# Fitting a nanobody to a DUF305 protein

The starting design is a 119-residue nanobody that rests against a mostly helical surface of its target, a DUF305 domain-containing protein from Streptosporangiaceae. Nothing here comes from an assay: structures and binding outcomes alike are computed.

Target: MPSPSANAADVLFMQDMIVHHRQALDMSDLAPTRAASDGVKRMAARINDTQGPEISAMTHWLEQQGQRLPEHHQLEEHHDMPGMATPEQLDALRKATGADFDRLFVQLMIAHHMGAITMAADEMEKGSHVTVQELAQDISVTQTAEVNRLRQLQP

Starting nanobody: EVQLVESGGGVVQPGGSLRLSCAASGSSLKVLLMYWYRQAAGIERELIATITRRGRTNYVDSVKGRFTISRDNSENTMYLQMNSLRAEDTGLYYCAAVARSRGTYGLYWGQGTLVTVSS

Predicted complex (target, then binder):
Amino acid sequence: MPSPSANAADVLFMQDMIVHHRQALDMSDLAPTRAASDGVKRMAARINDTQGPEISAMTHWLEQQGQRLPEHHQLEEHHDMPGMATPEQLDALRKATGADFDRLFVQLMIAHHMGAITMAADEMEKGSHVTVQELAQDISVTQTAEVNRLRQLQP
Amino acid sequence: EVQLVESGGGVVQPGGSLRLSCAASGSSLKVLLMYWYRQAAGIERELIATITRRGRTNYVDSVKGRFTISRDNSENTMYLQMNSLRAEDTGLYYCAAVARSRGTYGLYWGQGTLVTVSS
């Protein structure tokens, strides 16, 4: 059967996941100048290459549905998304270099990925739109593989 | 310490059937999402099926209609019923789970069970 029209869970997932992904890109953008490990630099680049296009796809879907796009920086909203780094943790990451950056980046990014996976699982349970369901499954699979690689980078 | 243990692999002729099991154990375990992956020789591990806690399933095209994933939450066990097996289904089958244990979500893998489809 074709998927019915989008429901509230689909829309919320797309809106929240865009904000969630933006933070992952913010963290990954720090790695080229701060990371010591080539493995961490490559992982950060992979995250950028994967999550950037996913943001574009989610944005396009919301536009096609006539739904609001999330504001550029919605960290002050009262949505409590799983795995988001706190402002204090982001500040610590911005100040870190070398091995300290590598450890903190991997720690925060694993938590961030696990958060995205739980959001994707919730969409898989509650959503109705086939495009959103397929994206949530793709995110869960891709980020599962990335958690495994991030764990291999832990000291 | 969450552990996943697969069982049920073996040798079967083309057209045959196998049922794989994946048992999860751990303290205060709540299993959110479970997966079956397979890995053929020389190929990267591939997802074949997913199942959510409430039983929603998803399959890759190559197994749709032949494989059925199910789960028993009271036993924290997932199953993969594989019918109409083909030579290309040969490989090492892994279960994976996203689960909460002691208040923290984690990703866990089993060690794999071998399925061989040959004449």

Numbering runs sequentially along each chain, and residues are the nanobody's unless marked as the target's.

In CDR1, the first binding loop, L32 and L33 cover target T118, A121 and M124, while Y35 hydrogen-bonds to target T144. CDR2 gathers around target E125, and CDR3 lies over target M114, I117 and T118. From the framework, L47 meets target V141 and W109 meets target N148.

## The three binding loops

R54 leans on target E125 and hydrogen-bonds to it through the backbone. Tighter or looser binding after R54G?

Prediction: neither, really, so the starting design remains the running best. Glycine keeps the backbone bond, which suggests the arginine side chain adds little here.

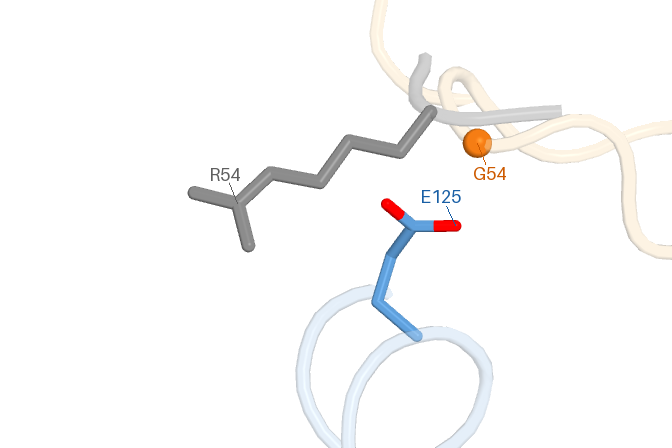
R54G beside target E125, with the old side chain gray, the new one orange and the target's residues blue. In every panel, a dashed line is a polar contact in that particular model; the text counts only contacts that most of the models share.

L107 touches target M114, T144 and V147, and its backbone bonds to target R151. Is L107E worth synthesizing for tighter binding?

Prediction: no, it probably binds far worse. The design has no reliable placement and is dropped. Burying a charge against largely nonpolar neighbors is the likely cost.

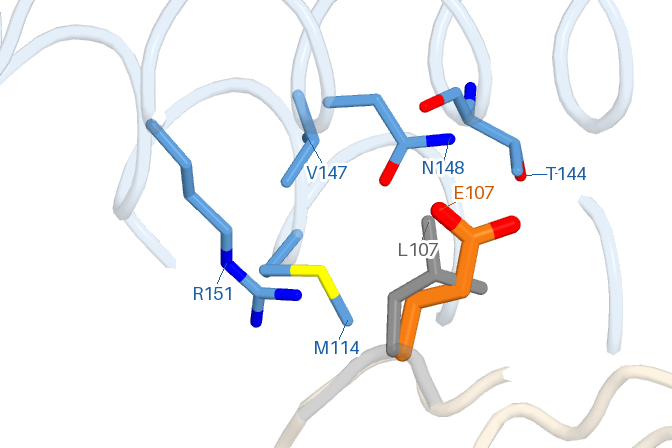
L107E laid onto the earlier pose, near target M114, T144, V147, N148 and R151.

T50 grazes target M124 and Q137, and G106 just reaches target M114. What's the likely effect of T50V with G106A?

Prediction: a loss in binding, and neither is kept. Such faint contacts don't explain the result, and either substitution could be responsible.

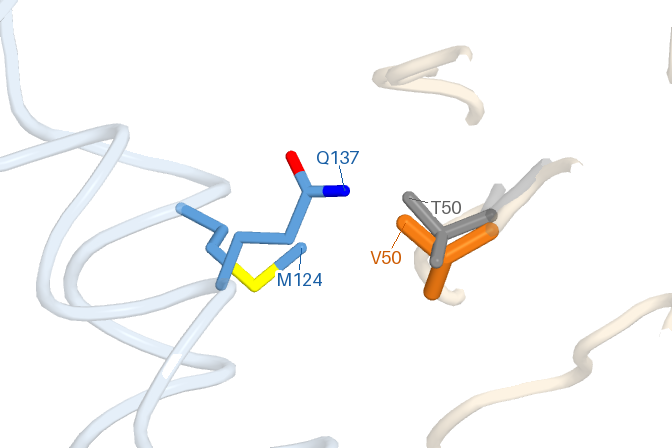
T50V near target M124 and Q137.

Y35 hydrogen-bonds to target T144. Does Y35H make the nanobody less sticky?

Prediction: yes, less sticky, so tyrosine stays. The new pose is uncertain, but the shorter histidine may fail to reach the same partner.

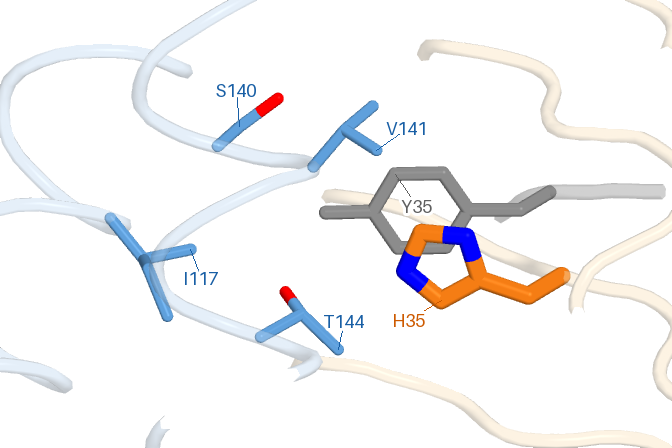
Y35H with target I117, S140, V141 and T144.

Back to R54, which lies against target E125. Does R54Y tighten or loosen binding?

Prediction: it loosens it, and arginine stays. Since glycine is tolerated, the trouble is probably fitting a rigid ring here, more than losing the charge.

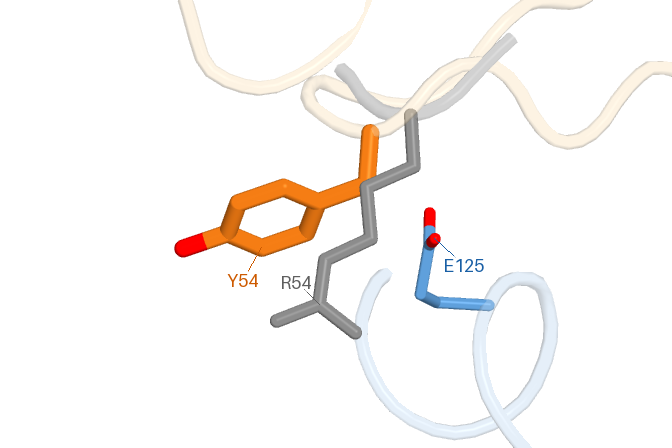
R54Y beside target E125.

Next door, R53 bonds to target E125 through its backbone. Is R53L worth making for a tighter hold?

Prediction: probably not; binding looks unchanged, and the running best stands. Leucine makes the same backbone bond, which needs no particular side chain.

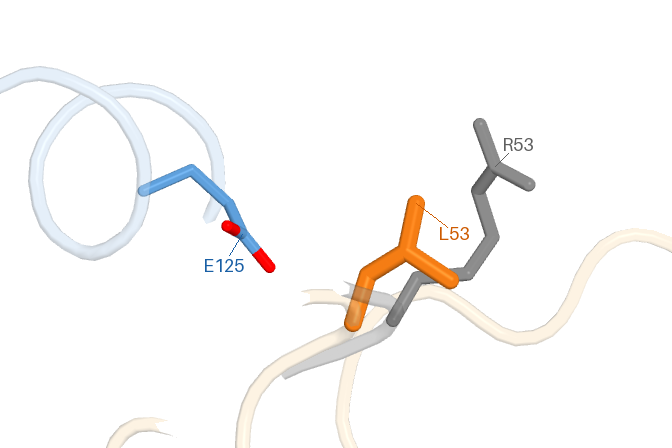
R53L beside target E125.

In CDR3, V98 rests on target I117. What is V98W likely to do?

Prediction: weaken binding, so valine stays. No dependable pose emerges. Tryptophan is hydrophobic too, but may be too large for this space.

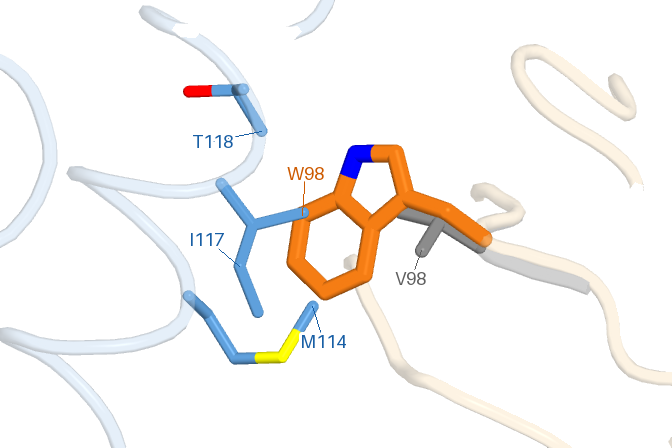
V98W laid onto the earlier pose, near target M114, I117 and T118.

## CDR2 and its neighbors

L32 covers target T118 and A121, while T52 touches target M124 and hydrogen-bonds to target E125. With L32T and T52N together, is the nanobody less sticky?

Prediction: no, it becomes stickier, and this design is the new running best. T32 touches target A121 and M124 and bonds to target E125, while N52 hydrogen-bonds to target Q137.

Other contacts shift too. L33 meets target Q137, Y35 bonds to the backbone of target S140, and framework E44 forms a salt bridge with target R149. L47, R54 and L107 lose their packing against target V141, E125 and V147, respectively. The gain may come from this reseating, though this design alone cannot credit either substitution.

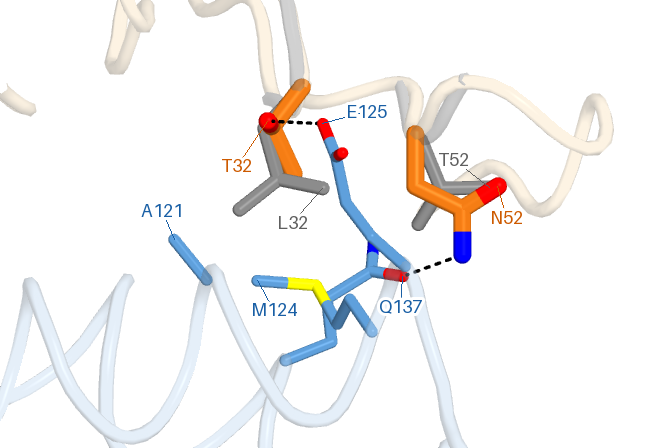
L32T and T52N with target A121, M124, E125 and Q137, the old nanobody laid onto the new pose.

N52 now sits against target Q137 and hydrogen-bonds to it. Tighter or looser after N52D?

Prediction: looser, so asparagine stays. Aspartate has a similar shape, but its negative charge may be unwelcome on a target surface rich in acidic residues.

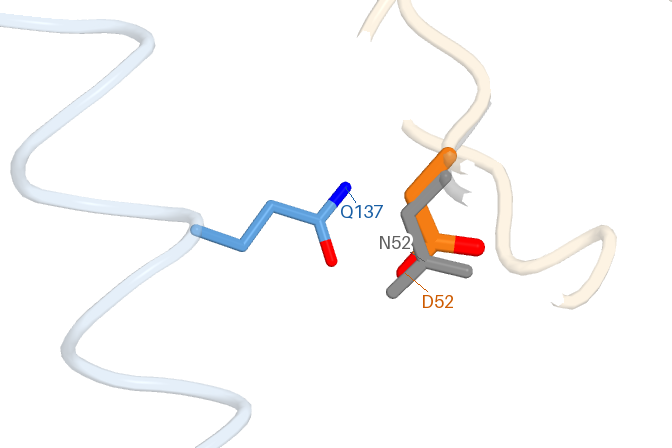
N52D beside target Q137.

R56 lies along target E134, with a backbone bond to target Q137. Is R56K worth synthesizing to improve binding?

Prediction: no, it probably binds far worse, and it is discarded. Lysine keeps the charge, so arginine's longer reach or its flat, hydrogen-bonding tip may be what matters.

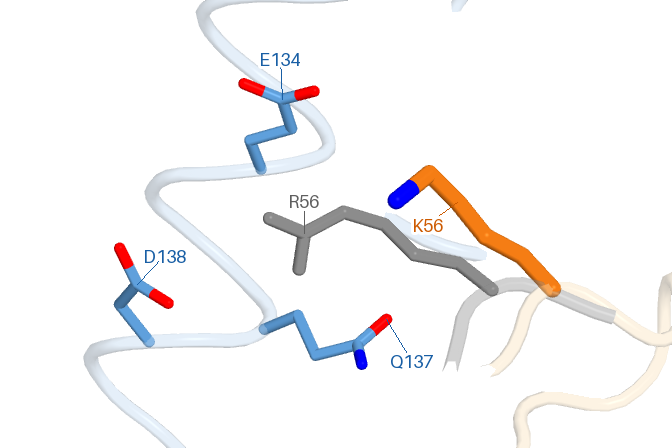
R56K near target E134, Q137 and D138.

L33 contacts target Q137, and Y105 in CDR3 spreads over target T118, A121 and D122. What should we expect from L33I plus Y105W?

Prediction: likely a loss in binding, and neither carries forward. Isoleucine's branch near the backbone or tryptophan's larger ring could disturb the fit, but their effects can't be separated.

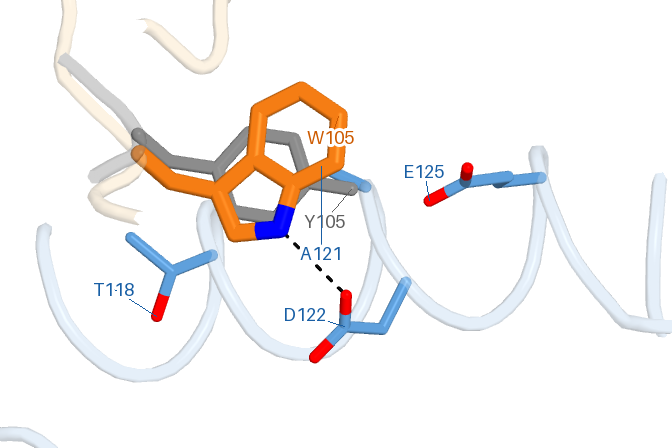
Y105W with target T118, A121, D122 and E125.

N52A removes the amide that bonds to target Q137. Does the nanobody become less sticky?

Prediction: no, about equally sticky, and the running best keeps N52. Alanine only brushes target M124 and Q137. R56 settles against target Q137, perhaps compensating, while R54 loses a hydrogen bond to target Q133. The bond from N52 appears dispensable.

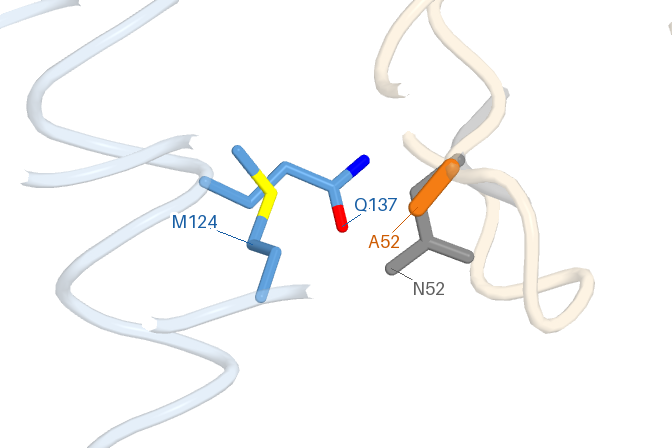
N52A near target M124 and Q137.

In CDR1, K30 touches target E125. Y35 lies on target V141 and T144, bonding to the latter and to the backbone of target S140. Is binding tighter or looser with K30F and Y35V?

Prediction: far looser, and both are dropped. Valine cannot supply tyrosine's side-chain hydrogen bonds, and phenylalanine removes a positive charge beside a glutamate. Either or both could account for the loss.

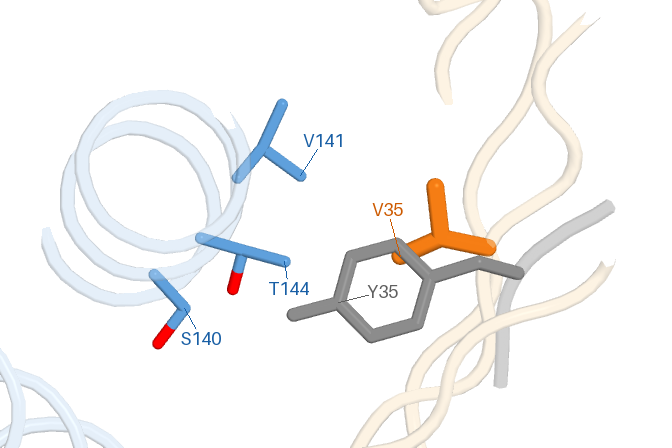
Y35V with target S140, V141 and T144.

N52I puts a hydrophobic side chain where asparagine bonds to target Q137. Is it worth making for tighter binding?

Prediction: no, it probably binds far worse, so N52 remains. Alanine gives up the same bond harmlessly, which points to isoleucine's branched, nonpolar bulk as the problem.

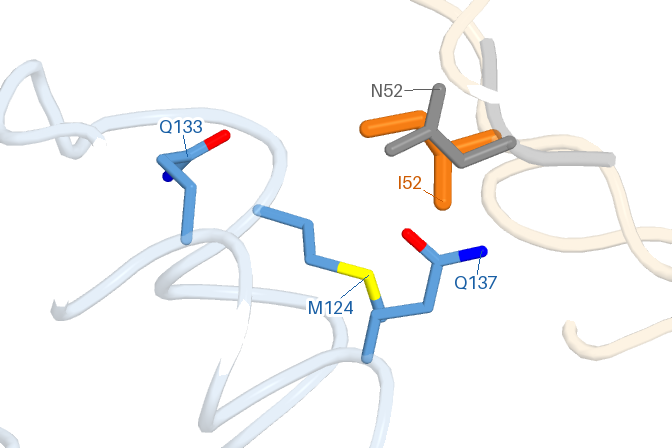
N52I near target M124, Q133 and Q137.

At the end of CDR2, N58 makes only glancing contact with target Q137. What's the likely effect of N58L?

Prediction: a gain in binding, giving a new running best. L58 itself only skims target D138 and V141. Elsewhere, R56 bonds to the backbone of target E134, and R100 forms a salt bridge with target E125 as T32 loses its bond to that residue. Leucine's own contacts don't explain the gain, which may be indirect.

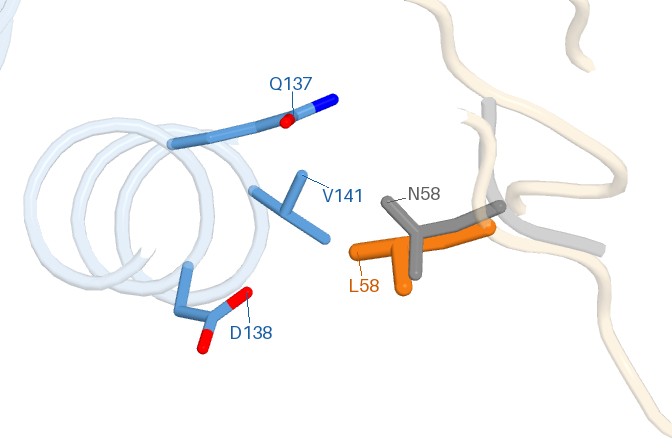
N58L near target Q137, D138 and V141.

## The patch around target A121 and M124

T32 rests on target A121 and M124. Does T32L, which restores the starting residue, make the nanobody less sticky?

Prediction: no, it becomes far stickier and takes over as the running best. L32 covers target A121, M124 and E125, while V98 gains contact with target A121 and Y105 with target E125. Leucine probably suits the nonpolar alanine and methionine better than threonine does.

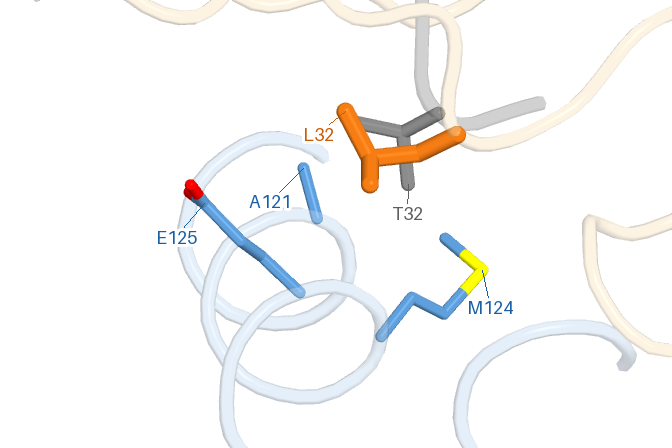
T32L with target A121, M124 and E125.

L32 now spans target A121, M124 and E125. R56 forms salt bridges with target E134 and D138, and hydrogen bonds with target Q137 and the backbone of target E134. Tighter or looser after L32F with R56S?

Prediction: looser, and neither is kept. F32 retains target M124 and E125 but loses target A121, and S56 makes no lasting contact. L107 gains target I117, but K30, L33 and T50 lose their packing against target E125, M124 and V141, respectively. Losing arginine's network is a plausible cause, though phenylalanine may contribute.

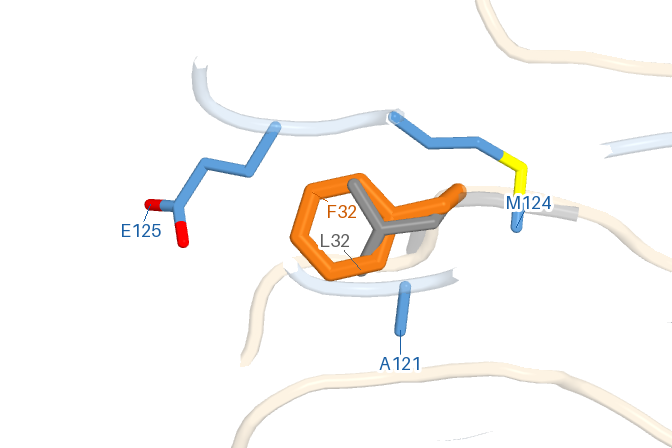
L32F with target A121, M124 and E125.

## The whole interface

The best design overall carries T52N and N58L, with leucine back at position 32. It has a confidently modelled interface and is predicted to bind far better than the start.

Final nanobody: EVQLVESGGGVVQPGGSLRLSCAASGSSLKVLLMYWYRQAAGIERELIATINRRGRTLYVDSVKGRFTISRDNSENTMYLQMNSLRAEDTGLYYCAAVARSRGTYGLYWGQGTLVTVSS

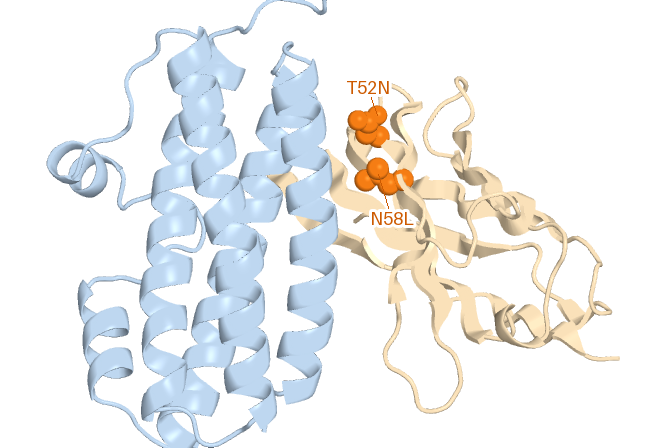
The final complex, with the target pale blue, the nanobody pale orange and side chains that differ from the start as orange spheres.

The predictions favor moderately sized hydrophobic side chains over the target's nonpolar patch: L32 and L33 around target M124, V98 on target I117 and A121, and L107 on target M114. Tyrosines combine packing with hydrogen bonds, Y35 at target S140 and T144, and Y105 at target D122 and E125.

Around these, the modelled charges complement each other. R56 meets target E134 and D138, K30 and R100 meet target E125, and E44 meets target R149. Position 52 does best with a small, uncharged residue such as asparagine or alanine, and position 58 favors leucine over asparagine.

The predictions argue against negative charge at 52 or 107, isoleucine at 52, large rings at 54 or 98, and shortening Y35. At position 56 they favor keeping arginine, since even lysine is expected to bind far worse.